# Reading the interface between a minibinder and a bacterial hydrolase

Target, 2-hydroxy-6-oxo-6-phenylhexa-2,4-dienoate hydrolase from Pseudomonadota: MNIFSIPEGKYVDIGNVAGHPQRVHYHEQGSGDPVIFLHGAGTGASGYSNFKGNYPEFATAGFRSIVPDLLGYGLSSKTEEPRQYDMDFFIAGVKGLVDQLGLKNITLLGNSLGGAVALGYALKYPEDVKSLILMAPGGVEEFEAYMAMPGIANMFNVYKSGKTGPEAMRAVMSMQVVDQSLLTDEIINERAPIALTQTEASRQRLYIPNMTEQLPDLKCNVLGFWGMQDAFNPVGGADKLAKGIKNCRVVLVNQCGHWVQVEHREMFNRTCIDFMKNG

Starting minibinder, 67 residues: MSEEEKIRLVFVYALIDGKPAKAYRAIGKARRIKEVVDKVIEERRKEFPDKELDFFFFDKDGYQIAL

Co-folded model of the target and the binder:
Amino acid sequence: MNIFSIPEGKYVDIGNVAGHPQRVHYHEQGSGDPVIFLHGAGTGASGYSNFKGNYPEFATAGFRSIVPDLLGYGLSSKTEEPRQYDMDFFIAGVKGLVDQLGLKNITLLGNSLGGAVALGYALKYPEDVKSLILMAPGGVEEFEAYMAMPGIANMFNVYKSGKTGPEAMRAVMSMQVVDQSLLTDEIINERAPIALTQTEASRQRLYIPNMTEQLPDLKCNVLGFWGMQDAFNPVGGADKLAKGIKNCRVVLVNQCGHWVQVEHREMFNRTCIDFMKNG
Amino acid sequence: MSEEEKIRLVFVYALIDGKPAKAYRAIGKARRIKEVVDKVIEERRKEFPDKELDFFFFDKDGYQIAL
Repeated sequence: MNIFSIPEGKYVDIGNVAGHPQRVHYHEQGSGDPVIFLHGAGTGASGYSNFKGNYPEFATAGFRSIVPDLLGYGLSSKTEEPRQYDMDFFIAGVKGLVDQLGLKNITLLGNSLGGAVALGYALKYPEDVKSLILMAPGGVEEFEAYMAMPGIANMFNVYKSGKTGPEAMRAVMSMQVVDQSLLTDEIINERAPIALTQTEASRQRLYIPNMTEQLPDLKCNVLGFWGMQDAFNPVGGADKLAKGIKNCRVVLVNQCGHWVQVEHREMFNRTCIDFMKNG
Repeated sequence: MSEEEKIRLVFVYALIDGKPAKAYRAIGKARRIKEVVDKVIEERRKEFPDKELDFFFFDKDGYQIAL
């Protein structure tokens, strides 16, 4: 019996990335134009735990939902190689998935780290990407402003305390959402066993280098979201997206932290589906 | 140019009584970067003499490092 509370999905071998065979775990539902759901960097993160309330509705709406675990997360391959978890590595993981599944006309949907990966992917492989949906993406802020965020300080305080396991996870996640009732035992149980599989290398890189100057190079349509109470990524990033990307609009969501797809699920799903169907 | 003469950037992140402070930039030749970082730290100890300070270091690519 699987000790993980997340359901086991599918696996695809993507060949050698950074000199080693890599395998991507993903969930898949529906048919039609593909939408790839890219999760953030939180401890114990997986595509399922981040998007289980979202991806089935996209499938019902006529899209092919593809929900991978980034390399180093969920049930995907994990390397202990120091400094391996950079943007090129994550982008190569997604590209391998895209190539092996033969995906075209893709919507990349990404939160935080996943948003940065979506941005970097679209800059590198614009021909693959129909549109982007970005939720408080990393990679659009200077180090100093990012590190001043209270969620970041909380993470370091939890780390410094020596707390581990579910207690530490709850303490860090308390800053991710406004409504604390969203931090259920179910979500913790989905994340805690996976966290035990993550390598120290996956935790080394906290800051994603700033891509703001490259935003004008994006050609696809972009929908953004930003929670007004985001404790991890400064809300000023929404202005940077809207100004830098030619075809962009951003929804600012009050009473919302870092996890808009969970905190405002119905509005998020409805708005994304309308965007994917009607521009 | 040797590795020791190359210009290096280290971000110095400080917690002040467990609360975030500004991150600081330490810039200098690789052979002297520890001295530059130590000066940044000393300046913060003078600025906040009665506070508990914790320092963390990151390279230009965002990886946490030890010095």

The target site combined a hydrophobic patch (F143, M147, F156, L206) with charged neighbours (R83, E144, K160). Three binder strands lay against its helices, while a binder loop at positions 59 to 64 met R83 and residues 204 to 207. Throughout, residues numbered 83 or higher belong to the target, and lower numbers to the binder.

All structures and outcomes here were predicted, with no binding measurements behind them. Each round tested two mutations against the working design, meaning the best sequence so far.

## The strands and the loop beside R83

Round 1 changed A to G at position 21 and F to W at position 56. A21 had only grazed target A148, while F56 had rested on F156. The pair came out behind in the prediction. No reliable bound structure emerged, so contacts could not explain the loss.

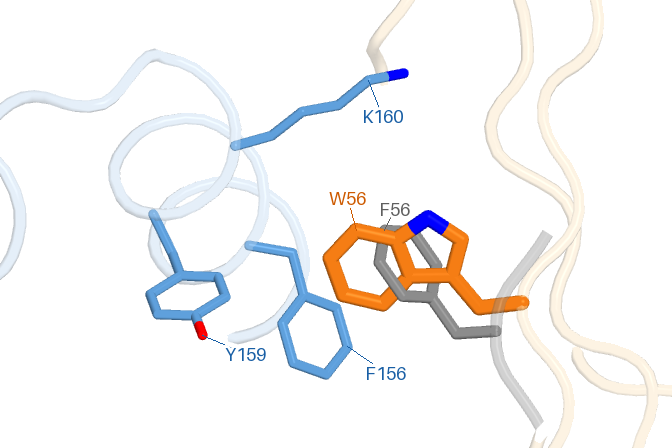
F to W at position 56 near target F156, Y159 and K160, with the old side chain gray, the new one orange and target residues blue. Each close-up shows one of several predicted models, with close polar atoms joined by dashes; the text counts only contacts that most of the models share.

Round 2 tried A to R at position 23 and D to E at position 61. A23 had sat against target F143 and E144, and D61 had formed a salt bridge with R83. The result was a large predicted loss, with no dependable pose. Arginine may have been too bulky for alanine's space.

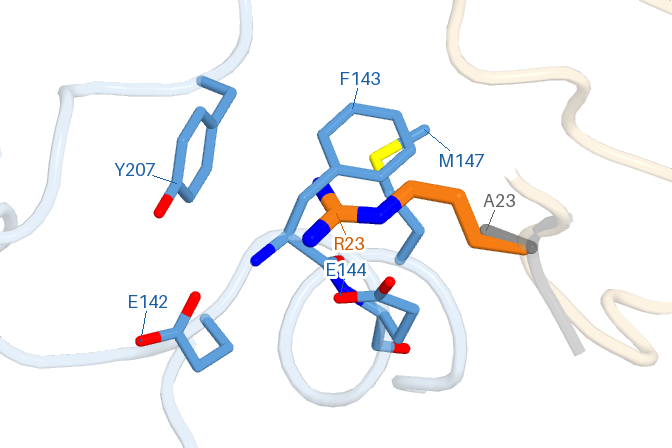
A to R at position 23, overlaid on the earlier pose near target F143, E144 and M147.

Round 3 combined L to H at position 15 with D to P at position 61, replacing residues that had touched target A153 and R83, respectively. This was predicted to impair binding severely, and the binder's placement became uncertain. Proline removed the charge facing R83 and may have distorted the loop, while histidine made a nonpolar contact more polar.

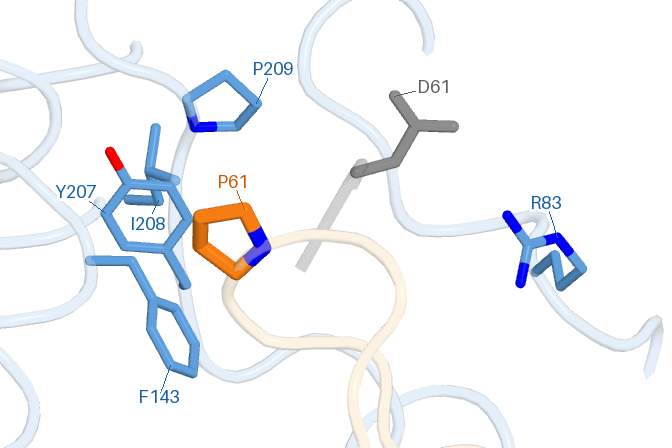
D to P at position 61, overlaid on the earlier pose near target R83, Y207 and P209.

Round 4 changed F to Y at position 11 and A to V at position 23. Both old residues had contacted target F143, and A23 also E144. The pair was predicted to be harmless but no improvement, and was not kept. Y11 stayed on F143 and V23 additionally reached M147, perhaps offsetting the loss of the D61 salt bridge to R83.

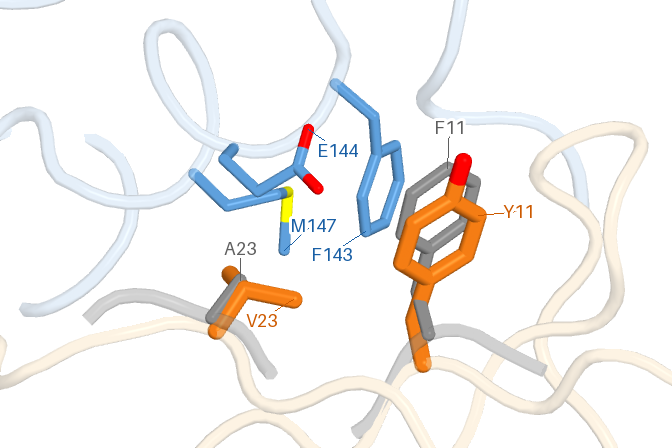
A to V at position 23 and F to Y at position 11, with target F143, E144 and M147.

Round 5 paired F to Y at position 11 with F to I at position 56, where the original rings had met target F143 and F156. The variant was expected to be a weaker binder and had no trustworthy pose. Since Y11 had seemed tolerated, losing the ring at 56 was the likelier cause.

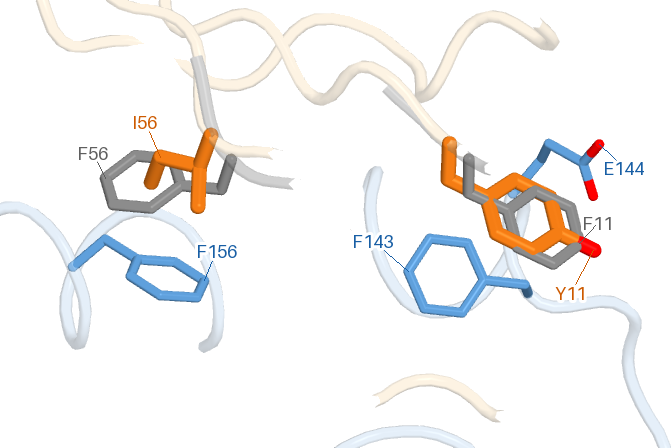
F to Y at position 11 and F to I at position 56, with target F143, E144 and F156.

Round 6 made F to A at position 58 and D to E at position 61. F58 had nestled among target F143, M147, F156 and L206, and D61 had paired with R83. The variant came out far behind in the prediction and could not be placed confidently. Alanine probably left a hollow over the hydrophobic patch, though its effect was not isolated.

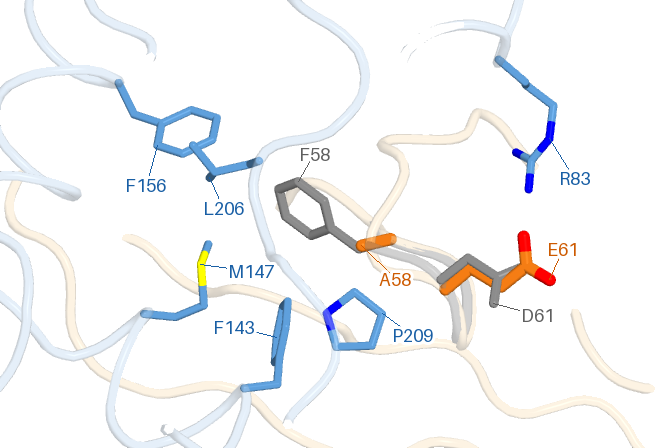
F to A at position 58 and D to E at position 61, overlaid on the earlier pose near target R83, F143, M147, F156 and L206.

Round 7 introduced R to V at position 25 and Y to Q at position 63. R25 had formed a salt bridge with target E144. Y63 had lain against R83, Q204 and R205 and hydrogen-bonded to the R83 backbone. The pair was predicted to be very harmful. No reliable complex resulted, plausibly because a charge pair and a broad ring contact went together.

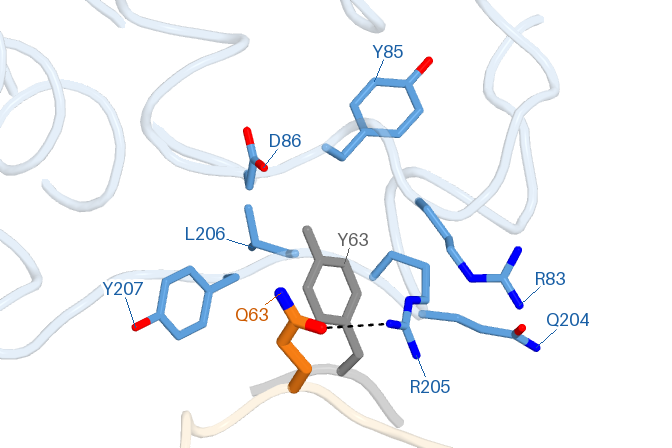
Y to Q at position 63, with target R83, Q204 and R205.

## The edge near A153 and the loop at Q204

Round 8 changed F to Y at position 11 and P to E at position 20. F11 had touched target F143, and P20 had leaned on A148 and A153. This gave a large predicted gain and became the working design. Y11 kept its contact, while E20 only brushed A153. Binder L15 gained packing against F156, N157 and K160, and G18 lost its backbone hydrogen bond to N157. Removing proline may have let the strands settle differently, although that mutation was never tested alone.

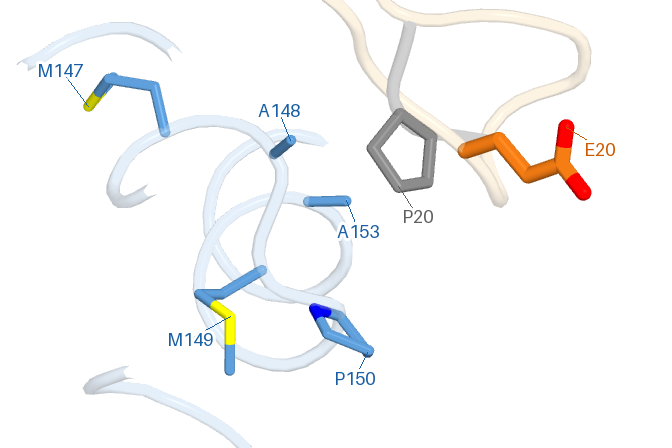
P to E at position 20, with target A148, P150 and A153.

Round 9 tried Y to D at position 63 and Q to Y at position 64. Y63 had covered target R83, Q204 and R205, and Q64 had shared a backbone hydrogen bond with Q204. The variant was expected to be a much weaker binder. Y64 preserved that bond and D63 gained salt bridges to R83 and R205, but the hydrogen bond to the R83 backbone disappeared, as did L15's contact with F156. Charge pairs, which must compete with water, apparently could not replace the tyrosine.

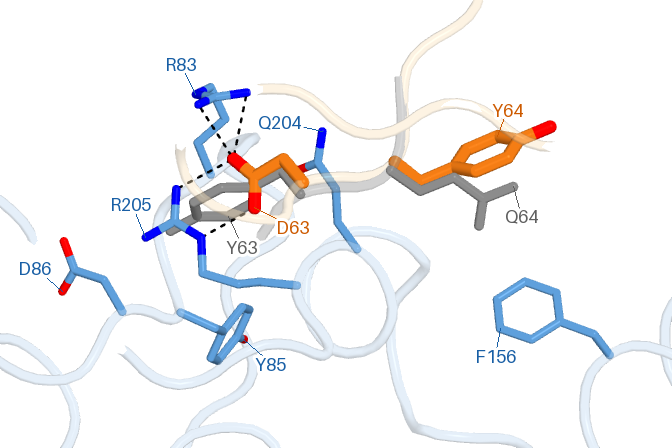
Y to D at position 63 and Q to Y at position 64, with target R83, Q204 and R205.

## The patch around F156

Round 10 applied A to G at position 21 and F to W at position 56. A21 had skimmed target M147, A148 and A153, and F56 had contacted F156. The pair was predicted to improve binding and joined the working design. G21 remained marginal, while W56 reached both F156 and K160. L15 let go of K160, and Y13 lost its hydrogen bond to the M147 backbone. The same pair had come out behind in round 1, so any benefit from the larger ring or more flexible backbone evidently depended on the round 8 mutations.

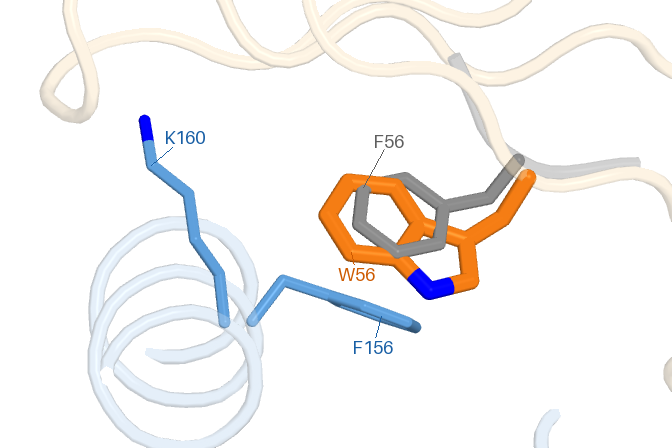
F to W at position 56, with target F156 and K160.

Round 11 combined G to L at position 18 with F to L at position 58. G18 had lightly touched target N157 and K160, and F58 had spanned the hydrophobic patch. A large predicted loss followed, without a credible pose. Leucine may have underfilled the ring's space at 58, strained the loop at 18, or both.

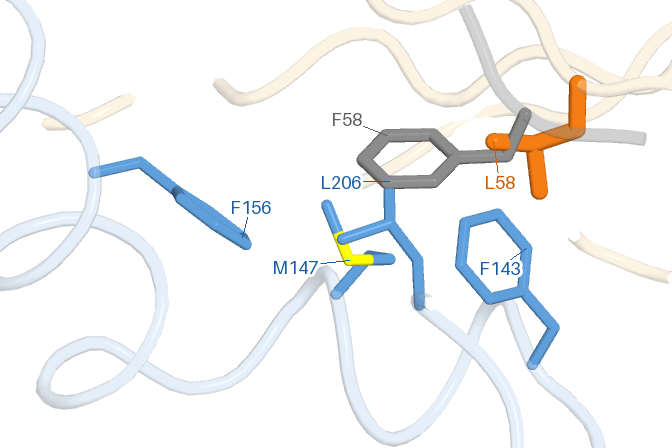
F to L at position 58, with target F143, M147, F156 and L206.

Round 12 changed Y to I at position 13 and G to T at position 62. Y13 had pressed against target M147 and F156, and G62 had made a backbone hydrogen bond with L206. These mutations were predicted to be very harmful and left the pose unresolved. Besides the lost ring, branched threonine may have hindered the close approach of the two backbones.

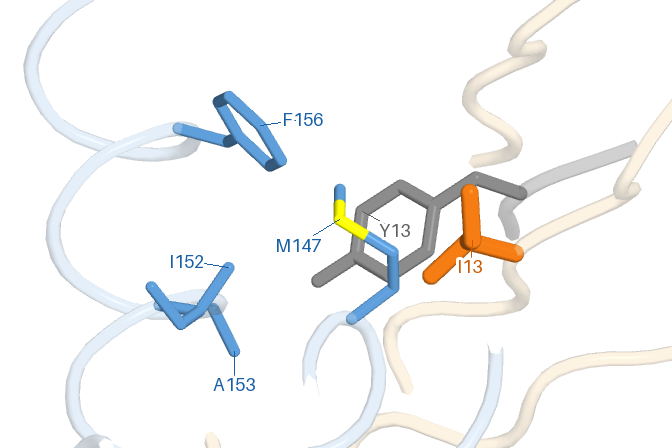
Y to I at position 13, with target M147, I152, A153 and F156.

Round 13 paired Y to I at position 13 with D to E at position 61, altering the ring on target M147 and F156 and the acid facing R83. The variant came out far behind in the prediction. E61 kept the salt bridge, but I13 traded F156 for F143, and A23, W56 and F58 all lost some packing. That suggested Y13 helped seat the sheet, although E61 also appeared only in variants with large predicted losses.

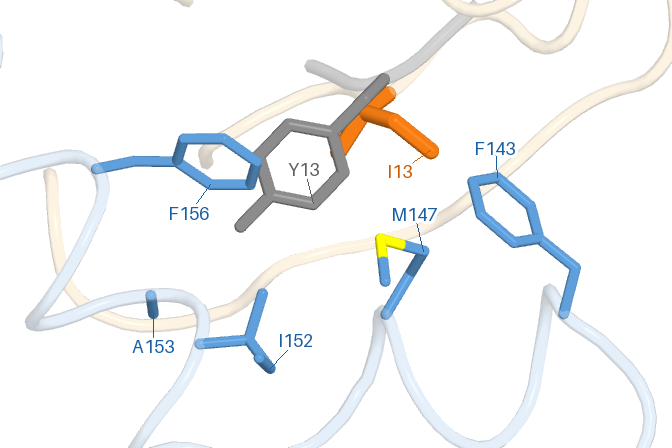
Y to I at position 13, with target F143, M147 and F156.

## The second and third strands

Round 14 made K to Y at position 19 and E to V at position 20, where both old residues had scarcely reached target A153. This was predicted to impair binding greatly. Y19 stayed peripheral and V20 settled against A153, but the D61 salt bridge to R83 and the Q64 backbone bond to Q204 vanished. Closer packing at this edge may have shifted the distant loop.

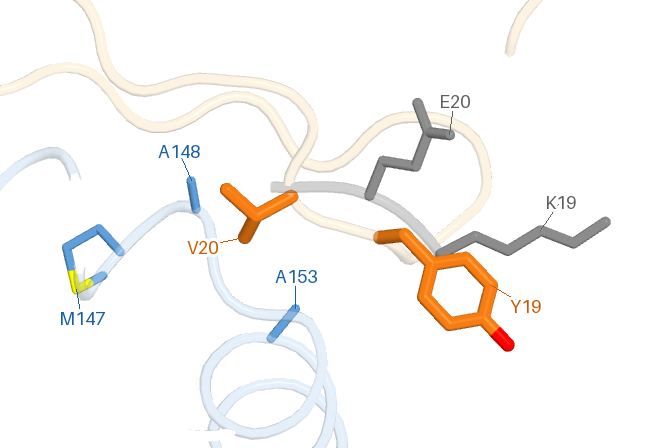
E to V at position 20 and K to Y at position 19, with target M147, A148 and A153.

Round 15 tried K to R at position 19 and R to Y at position 25. K19 had grazed target A153, and R25 had paired with E144. The outcome was a predicted loss. R19 remained peripheral and Y25 hardly reached E144, making the missing salt bridge the likeliest explanation.

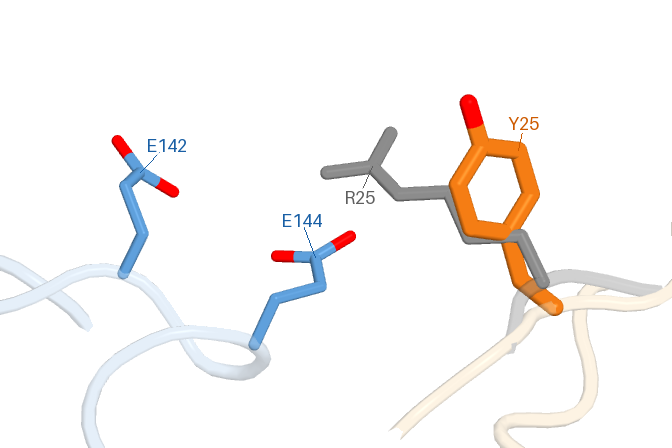
R to Y at position 25, with target E142 and E144.

Round 16 changed W to L at position 56 and F to Y at position 58. W56 had contacted target F156 and K160, and F58 had touched F143, M147, F156 and L206. The variant was expected to be a far weaker binder. L56 no longer reached K160, and Y58 lost F156. Reduced coverage and a hydroxyl in nonpolar surroundings could each have contributed.

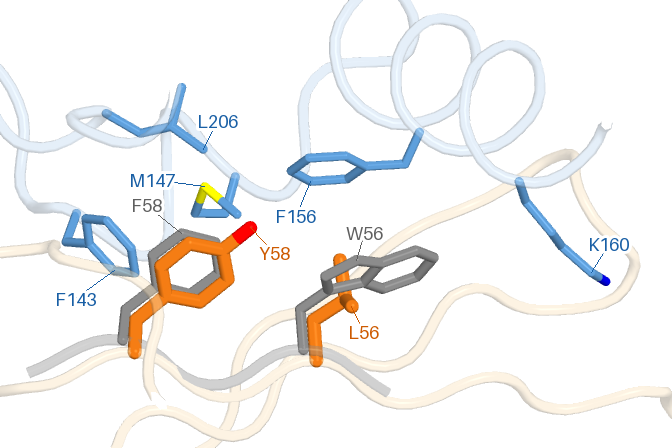
F to Y at position 58 and W to L at position 56, with target F143, M147, F156, K160 and L206.

## The whole interface

The best design was that of round 10, which carried Y11, E20, G21 and W56 and came out far ahead of the start in the prediction.

Its sequence: MSEEEKIRLVYVYALIDGKEGKAYRAIGKARRIKEVVDKVIEERRKEFPDKELDFWFFDKDGYQIAL

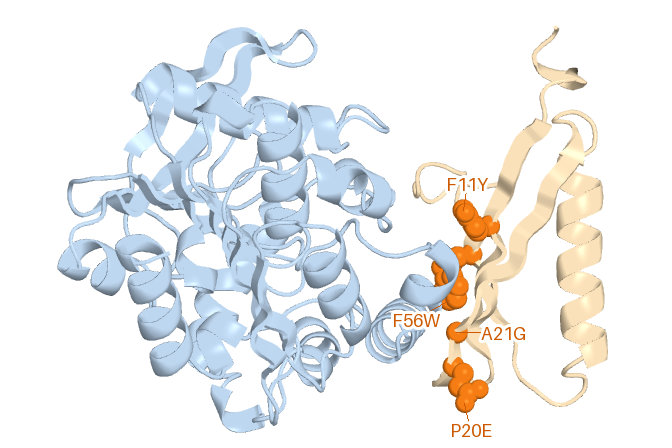
The final complex, with the target pale blue, the binder pale orange and side chains differing from the start as orange spheres.

Because mutations came in pairs, preferences at single positions remained inferences. The predictions favored an aromatic binder face over the target's hydrophobic patch: phenylalanine at 58, tyrosine at 13, phenylalanine or tyrosine at 11, and a ring at 56, with nonpolar L15 alongside. Tryptophan at 56, together with G21, was favored only once Y11 and E20 were present. Position 23 appeared to need a small side chain.

Around that face, they favored keeping complementary charges, with R25 opposite target E144 and D61 opposite R83. Binder D59 also paired with R83, and E52 and D54 with K160, though these were never varied. The preferred loop kept G62 and Q64 bonded to the target backbone and Y63 across R83, Q204 and R205.

The predictions argued against shrinking the central rings, adding bulk at the loop glycines, or trading Y63 for a charge. They also gave little reason to accept a new local contact when it cost established ones elsewhere.